# Side-chain swaps in a nanobody against an HPt domain-containing protein

Target, an HPt domain-containing protein from Rhodobacterales: MIALAERERLFEQRVQKTRARFVANLPERLEAIREAARSSEATDGRETQLRKVHRLLHDMAGSAAMLELAEIETSVRRALEIAEEADVRNSPFNREELFLIEAALFDIQATADRTHTKNRTDTA

Starting nanobody, numbered sequentially along the chain: QVQLVESGGGLVQAGGSLRLSCAASGRTSNADLMGWFRQAPGKERDIVAAIFEITGAAYYADSVKGRFTISRDNAKNTVYLQMNSLKPEDTAVYYCNALKLVRGRLVLLGSWGQGTQVTVSS

Computed backbone of the complex, before any changes:
Amino acid sequence: MIALAERERLFEQRVQKTRARFVANLPERLEAIREAARSSEATDGRETQLRKVHRLLHDMAGSAAMLELAEIETSVRRALEIAEEADVRNSPFNREELFLIEAALFDIQATADRTHTKNRTDTA
Amino acid sequence: QVQLVESGGGLVQAGGSLRLSCAASGRTSNADLMGWFRQAPGKERDIVAAIFEITGAAYYADSVKGRFTISRDNAKNTVYLQMNSLKPEDTAVYYCNALKLVRGRLVLLGSWGQGTQVTVSS
Repeated sequence: MIALAERERLFEQRVQKTRARFVANLPERLEAIREAARSSEATDGRETQLRKVHRLLHDMAGSAAMLELAEIETSVRRALEIAEEADVRNSPFNREELFLIEAALFDIQATADRTHTKNRTDTA
Repeated sequence: QVQLVESGGGLVQAGGSLRLSCAASGRTSNADLMGWFRQAPGKERDIVAAIFEITGAAYYADSVKGRFTISRDNAKNTVYLQMNSLKPEDTAVYYCNALKLVRGRLVLLGSWGQGTQVTVSS
């Protein structure tokens, strides 16, 4: 019993550490997506900028889901839907879509700030 | 359907300020965000600012970033656009609307109002 409880505690600590690192890395990850979305030129013949934005958001949504960060996942999937719609049309972001995806990216950070504070214990 | 009434436009010299208001009547509870748009003569209507309903996160077009501030008064069901350091290229009819994201598309929840004219003289 004590050994099992200790193992469960260590697992929970690792999950919380991974969540904290995910949230801490959001600004850098979101900036990379923002830069990719604003690029009008293909810089790599293997992956378009639209495909890169889609891939990065898909990876972020999966990470948020695995870490059980539900509100962040929802905000990321909102941005992902914009990228998927453009990718299905096989067309670059138009001006309105670019504004909207960037607004959604900003909302992801705002969601993390709100829910990270909300999800902390009262030890902060 | 949401009814939207814009006001607060006018004639102002470059460098001046204006505060636009957007009064919404009807339901905006399904909106994901509120947006301000503008249309200069002979140009397409462009979004210039948006504010997310739940988070209050605000985003701006590059051309107005640092000069314009979108805000919301939930008690009055009103959205504002504070415009500072106005330039002649800000001259346009300004519109607001309530917006919902549906499968990655922006869906307007209201009909466009008449807008409010902003004219910035040099």

All structures and binding effects here come from computation rather than experiment.

## F52N and A58S

This variant is predicted to bind far worse than the starting nanobody, our first working design. In the binder's CDR2 loop, Phe52 rests against the target's Ala103, Ala104 and Asp107, while Ala58 only grazes target Phe106. After the swaps, the binder has no reliable modelled placement. Trading a broad nonpolar ring for a small polar amide could be costly, but this pair cannot separate the two effects.

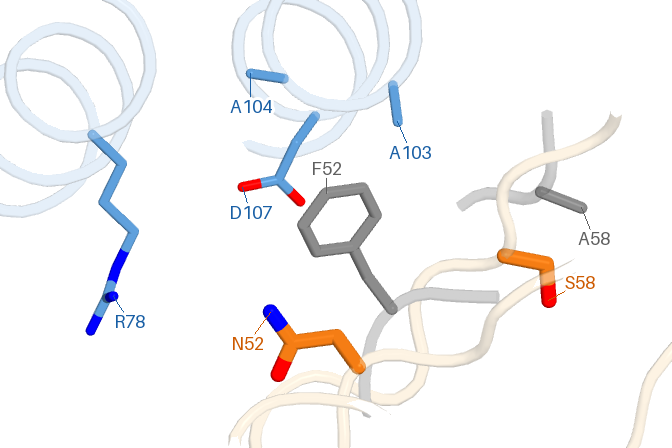
F52N and A58S with target Arg78, Ala103, Ala104 and Asp107, showing old side chains in gray, new ones in orange and target residues in blue. Dashes in these pictures mark polar contacts in a single prediction; some don't hold up in repeat predictions, and the text doesn't count them.

## I54E

The modelled interaction gets weaker with I54E. Ile54, in CDR2, just brushes the target's Arg114, so a glutamate might seem well placed for a salt bridge. The variant's position is too uncertain to show one, and a nearby opposite charge does not guarantee a useful pair.

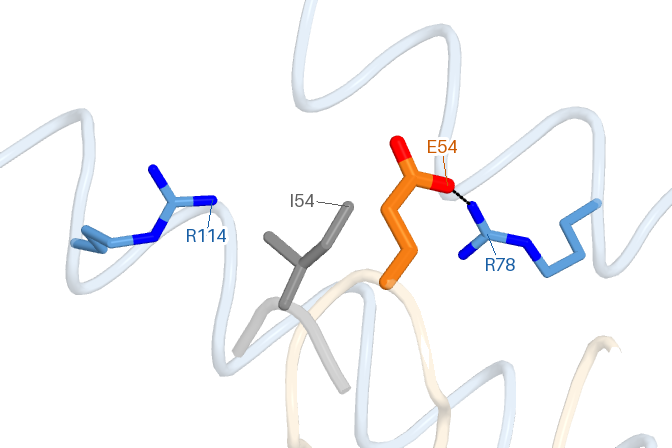
I54E with target Arg78 and Arg114.

## L33Y

L33Y brings a predicted loss. The binder's Leu33, in CDR1, barely reaches target Leu100, and tyrosine gives no dependable structure to inspect. Its hydroxyl may be unwelcome beside a nonpolar side chain, since burying a polar group without a hydrogen-bond partner costs energy.

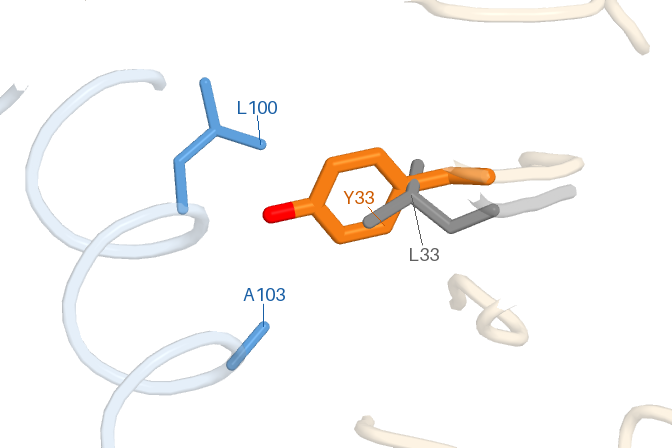
L33Y with target Leu100 and Ala103.

## F52L

Predicted binding is sharply reduced by F52L. Leucine keeps this CDR2 position hydrophobic, yet the binder no longer settles convincingly on the target. Target Ala103 and Ala104 have tiny side chains, and a flat ring probably covers that stretch of helix better than a shorter, branched group.

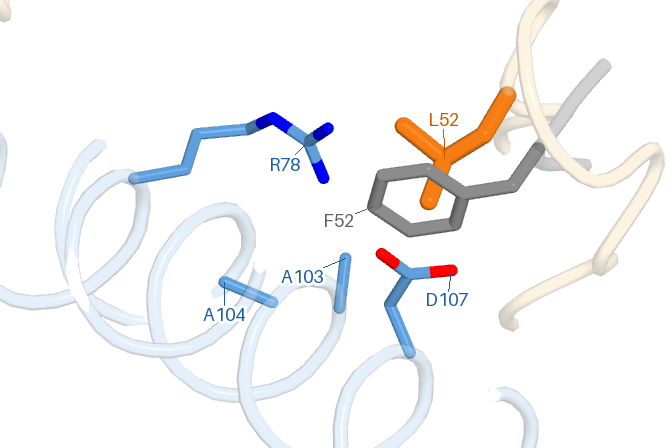
F52L with target Arg78, Ala103, Ala104 and Asp107.

## F52I

With F52I, the nanobody is predicted to bind much worse. Phe52's packing against target Ala103, Ala104 and Asp107 again gives way to an uncertain arrangement. Isoleucine branches closer to the backbone than leucine, and the large loss with both suggests that hydrophobicity alone is insufficient here.

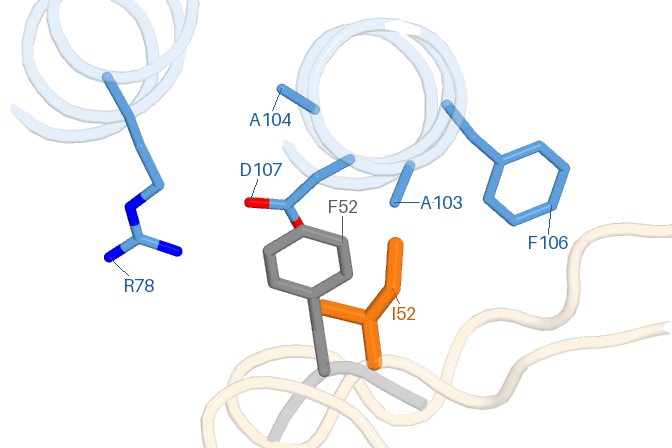
F52I with target Arg78, Ala103, Ala104, Phe106 and Asp107.

## Y59S and G104R

Together, these swaps weaken the modelled interaction. Tyr59, in CDR2, lies against the target's Phe99, Glu102, Ala103 and Phe106 and hydrogen-bonds to Glu102. The binder's Gly104, in CDR3, only skims target Glu81 and Ile82. Serine keeps a hydroxyl but lacks tyrosine's reach and surface, while arginine adds bulk and charge at a flexible loop position. Either could be responsible, and the variant has no trustworthy placement to settle it.

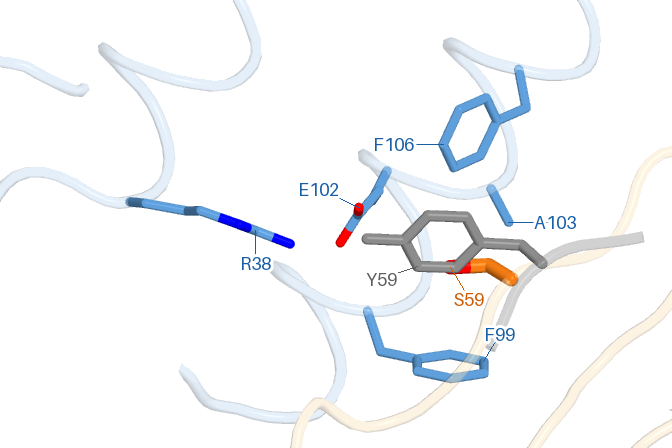
Y59S with target Arg38, Phe99, Glu102, Ala103 and Phe106.

## L33Y and A58P

This pair is predicted to bind worse. Binder Leu33 and Ala58 make only glancing contact with target Leu100 and Phe106, respectively, and the new contacts are unresolved. Proline restricts the backbone and could disturb CDR2, but L33Y is already unfavorable alone, so A58P's own effect remains unknown.

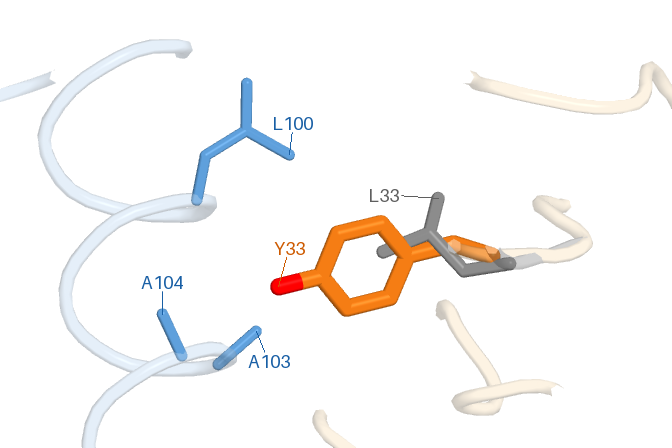
L33Y with target Leu100, Ala103 and Ala104.

## Y59R

A large predicted loss follows Y59R. Arginine could in principle replace Tyr59's hydrogen bond to target Glu102 with a salt bridge, but no credible complex emerges. The ring's packing against target Phe99, Ala103 and Phe106 probably matters more than a complementary charge.

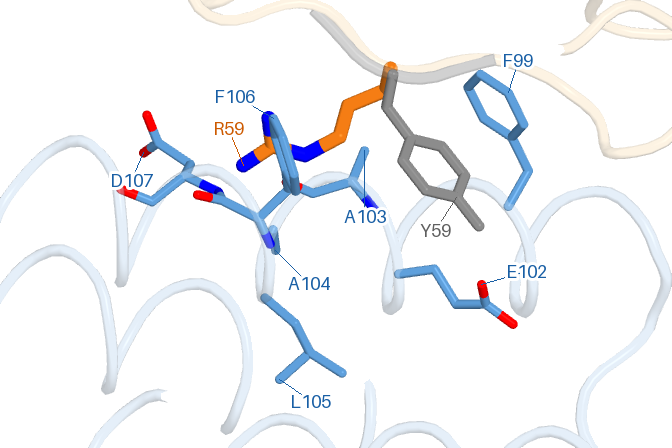
Y59R, laid onto the earlier design's pose, with target Phe99, Glu102, Ala103, Phe106 and Asp107.

## R103Y

The modelled interaction becomes far weaker with R103Y. The binder's Arg103, in CDR3, makes only slight contact with target Glu81 and Glu85, and the tyrosine variant cannot be placed reliably. Such light contact hardly explains so large a loss. Attraction between charges acts at a distance, however, so a positive side chain may suit this acidic patch.

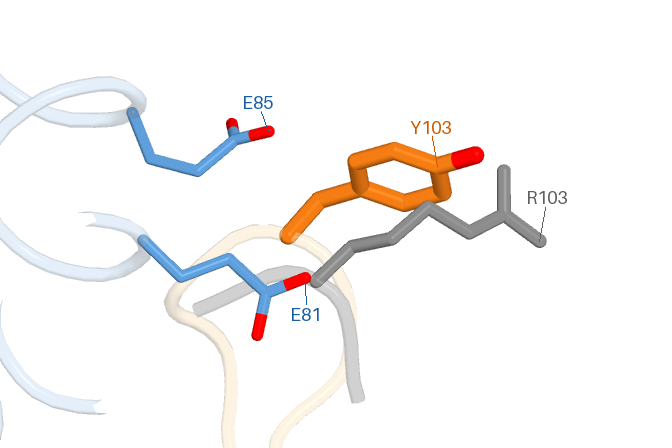
R103Y with target Glu81 and Glu85.

## L33F

L33F is predicted to bind far better, and this variant becomes the working design. Where Leu33 barely reached target Leu100, Phe33 packs against it. Other contacts appear too: binder Asp32 forms a salt bridge with target Arg78, binder Ala61 meets target Phe99, and binder Arg103 gains a backbone hydrogen bond with target Glu81. The larger side chain may seat the whole interface more snugly. Tyrosine offers the same ring, so its predicted loss points to the hydroxyl as the problem.

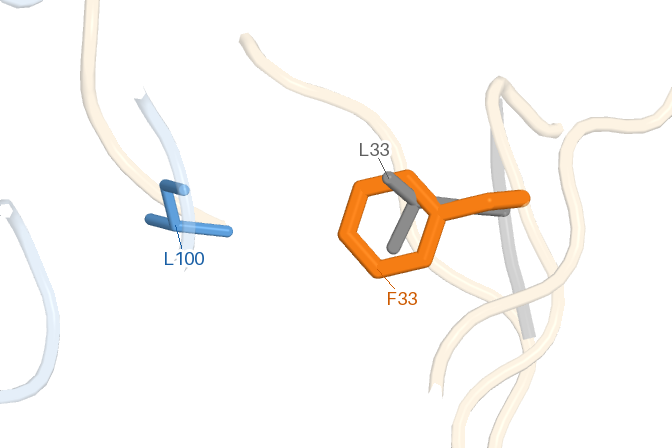
L33F with target Leu100.

## F52R

Against the new working design, F52R greatly reduces predicted binding. Phe52 now packs against target Ala103 and Asp107. Although arginine might pair with that aspartate, the variant finds no well-defined position. As with the other replacements here, the missing aromatic ring is the likely cause.

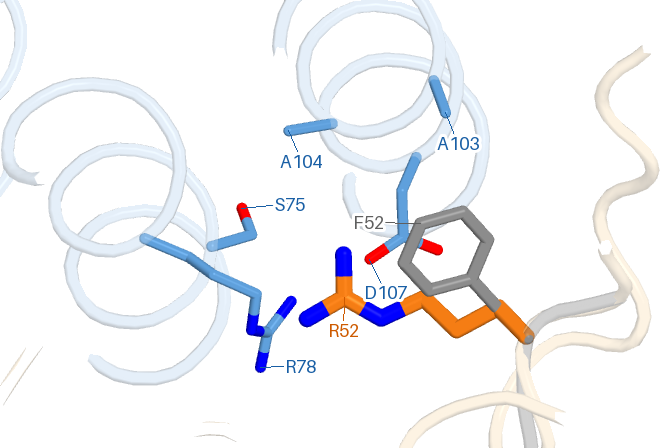
F52R, laid onto the earlier design's pose, with target Ser75, Arg78, Ala103, Ala104 and Asp107.

## Y59K

Y59K gives a large predicted loss. Tyr59 still packs against target Phe99, Glu102, Ala103 and Phe106 in the working design, hydrogen-bonding to Glu102, whereas lysine leaves the complex poorly defined. Like arginine, it offers charge on a flexible chain, apparently a poor substitute for a rigid ring with a polar tip.

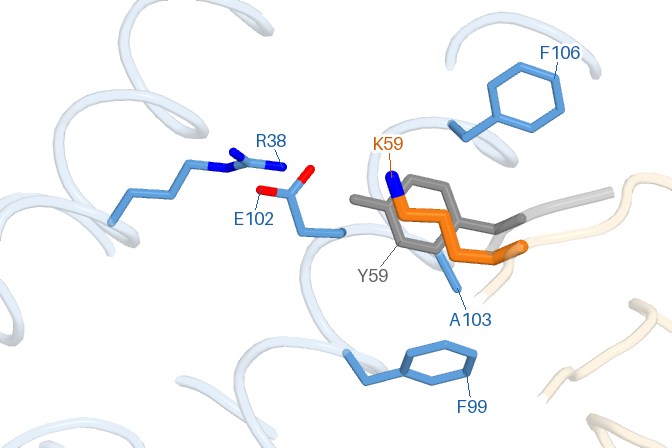
Y59K with target Arg38, Phe99, Glu102, Ala103 and Phe106.

## E53R and L108V

Predicted binding is improved by this pair, and both swaps join the working design. Neither binder position 53, in CDR2, nor 108, in CDR3, touches the target steadily before or after, so contacts do not explain the gain. The charge reversal might suit the acidic target surface, or valine might alter the loop's shape, but neither swap is tested alone.

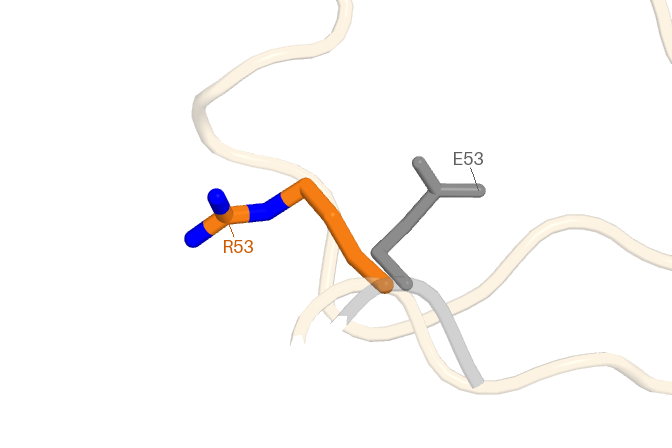
E53R, with no target residue close enough to be drawn.

## V102D

With V102D, the design is predicted to bind worse and the swap is dropped. The binder's Val102, in CDR3, has no steady target contact, while aspartate just reaches target Glu81. Bringing these negative charges together probably causes repulsion.

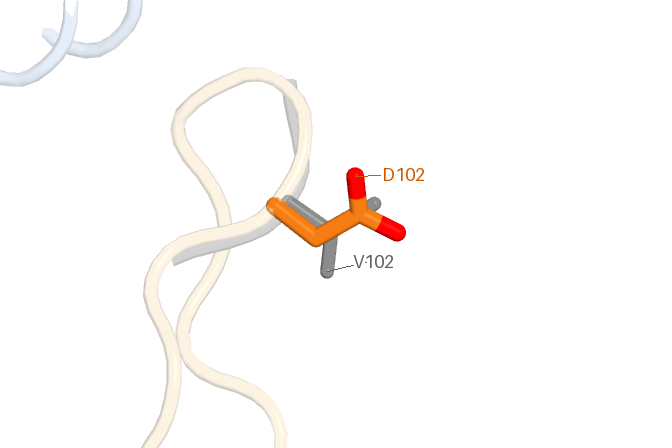
V102D, with no target residue close enough to be drawn.

## L99V

The modelled interaction gets stronger with L99V, which is carried forward. Neither leucine nor valine at this CDR3 position holds a steady target contact, and nearby binder Leu101 actually loses its packing against target Ile82. The contacts leave the gain unexplained, though a change in loop shape is possible.

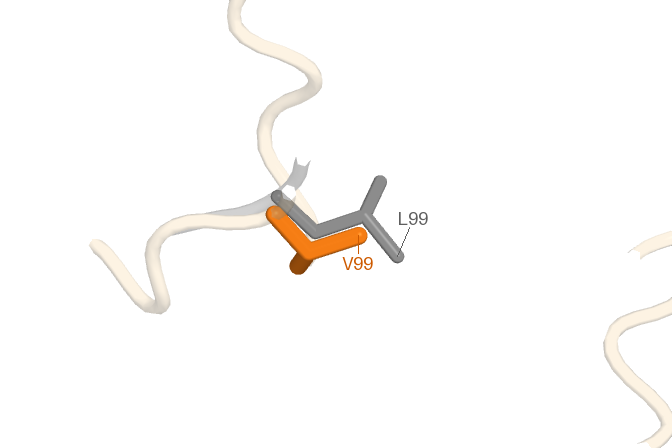
L99V, with no target residue close enough to be drawn.

## The final design

The best design overall carries L33F, E53R, L99V and L108V. It is predicted to bind far better than the starting nanobody, with a confidently modelled interface.

Final sequence: QVQLVESGGGLVQAGGSLRLSCAASGRTSNADFMGWFRQAPGKERDIVAAIFRITGAAYYADSVKGRFTISRDNAKNTVYLQMNSLKPEDTAVYYCNAVKLVRGRLVVLGSWGQGTQVTVSS

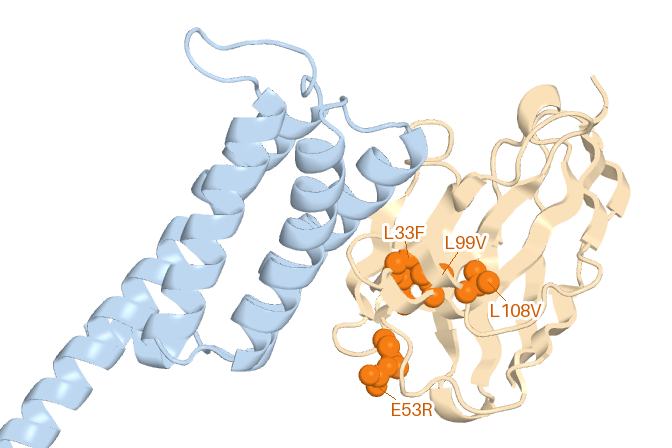
The whole final complex, with the target pale blue, the binder pale orange and side chains that differ from the start as orange spheres.

## What this target wants from a binder

The predictions favor aromatic side chains along the target helix running from Phe99 to Asp107. The binder does best with phenylalanine at 33 against target Leu100, phenylalanine at 52 over target Ala103 and Asp107, and tyrosine at 59, packing against target Phe99 and Phe106 while hydrogen-bonding to Glu102. Binder Ile47, Ala50, Ala57, Ala61, Leu101 and Leu106 add nonpolar packing, although none is swapped here.

Polar contacts surround this core. Binder Asp32, Asp46, Asp62 and Arg105 form modelled salt bridges with target Arg78, Arg95, Arg38 and Glu85, respectively, and binder Thr55 hydrogen-bonds to target Asp107. Their individual value is untested, as is the cost of binder Lys65 lying near the like-charged target Arg38.

The predictions also favor keeping binder Arg103 near target Glu81 and Glu85. They argue against tyrosine at binder position 33, glutamate at 54 and aspartate at 102, and most strongly against giving up the rings at 52 and 59, even for a seemingly complementary charge.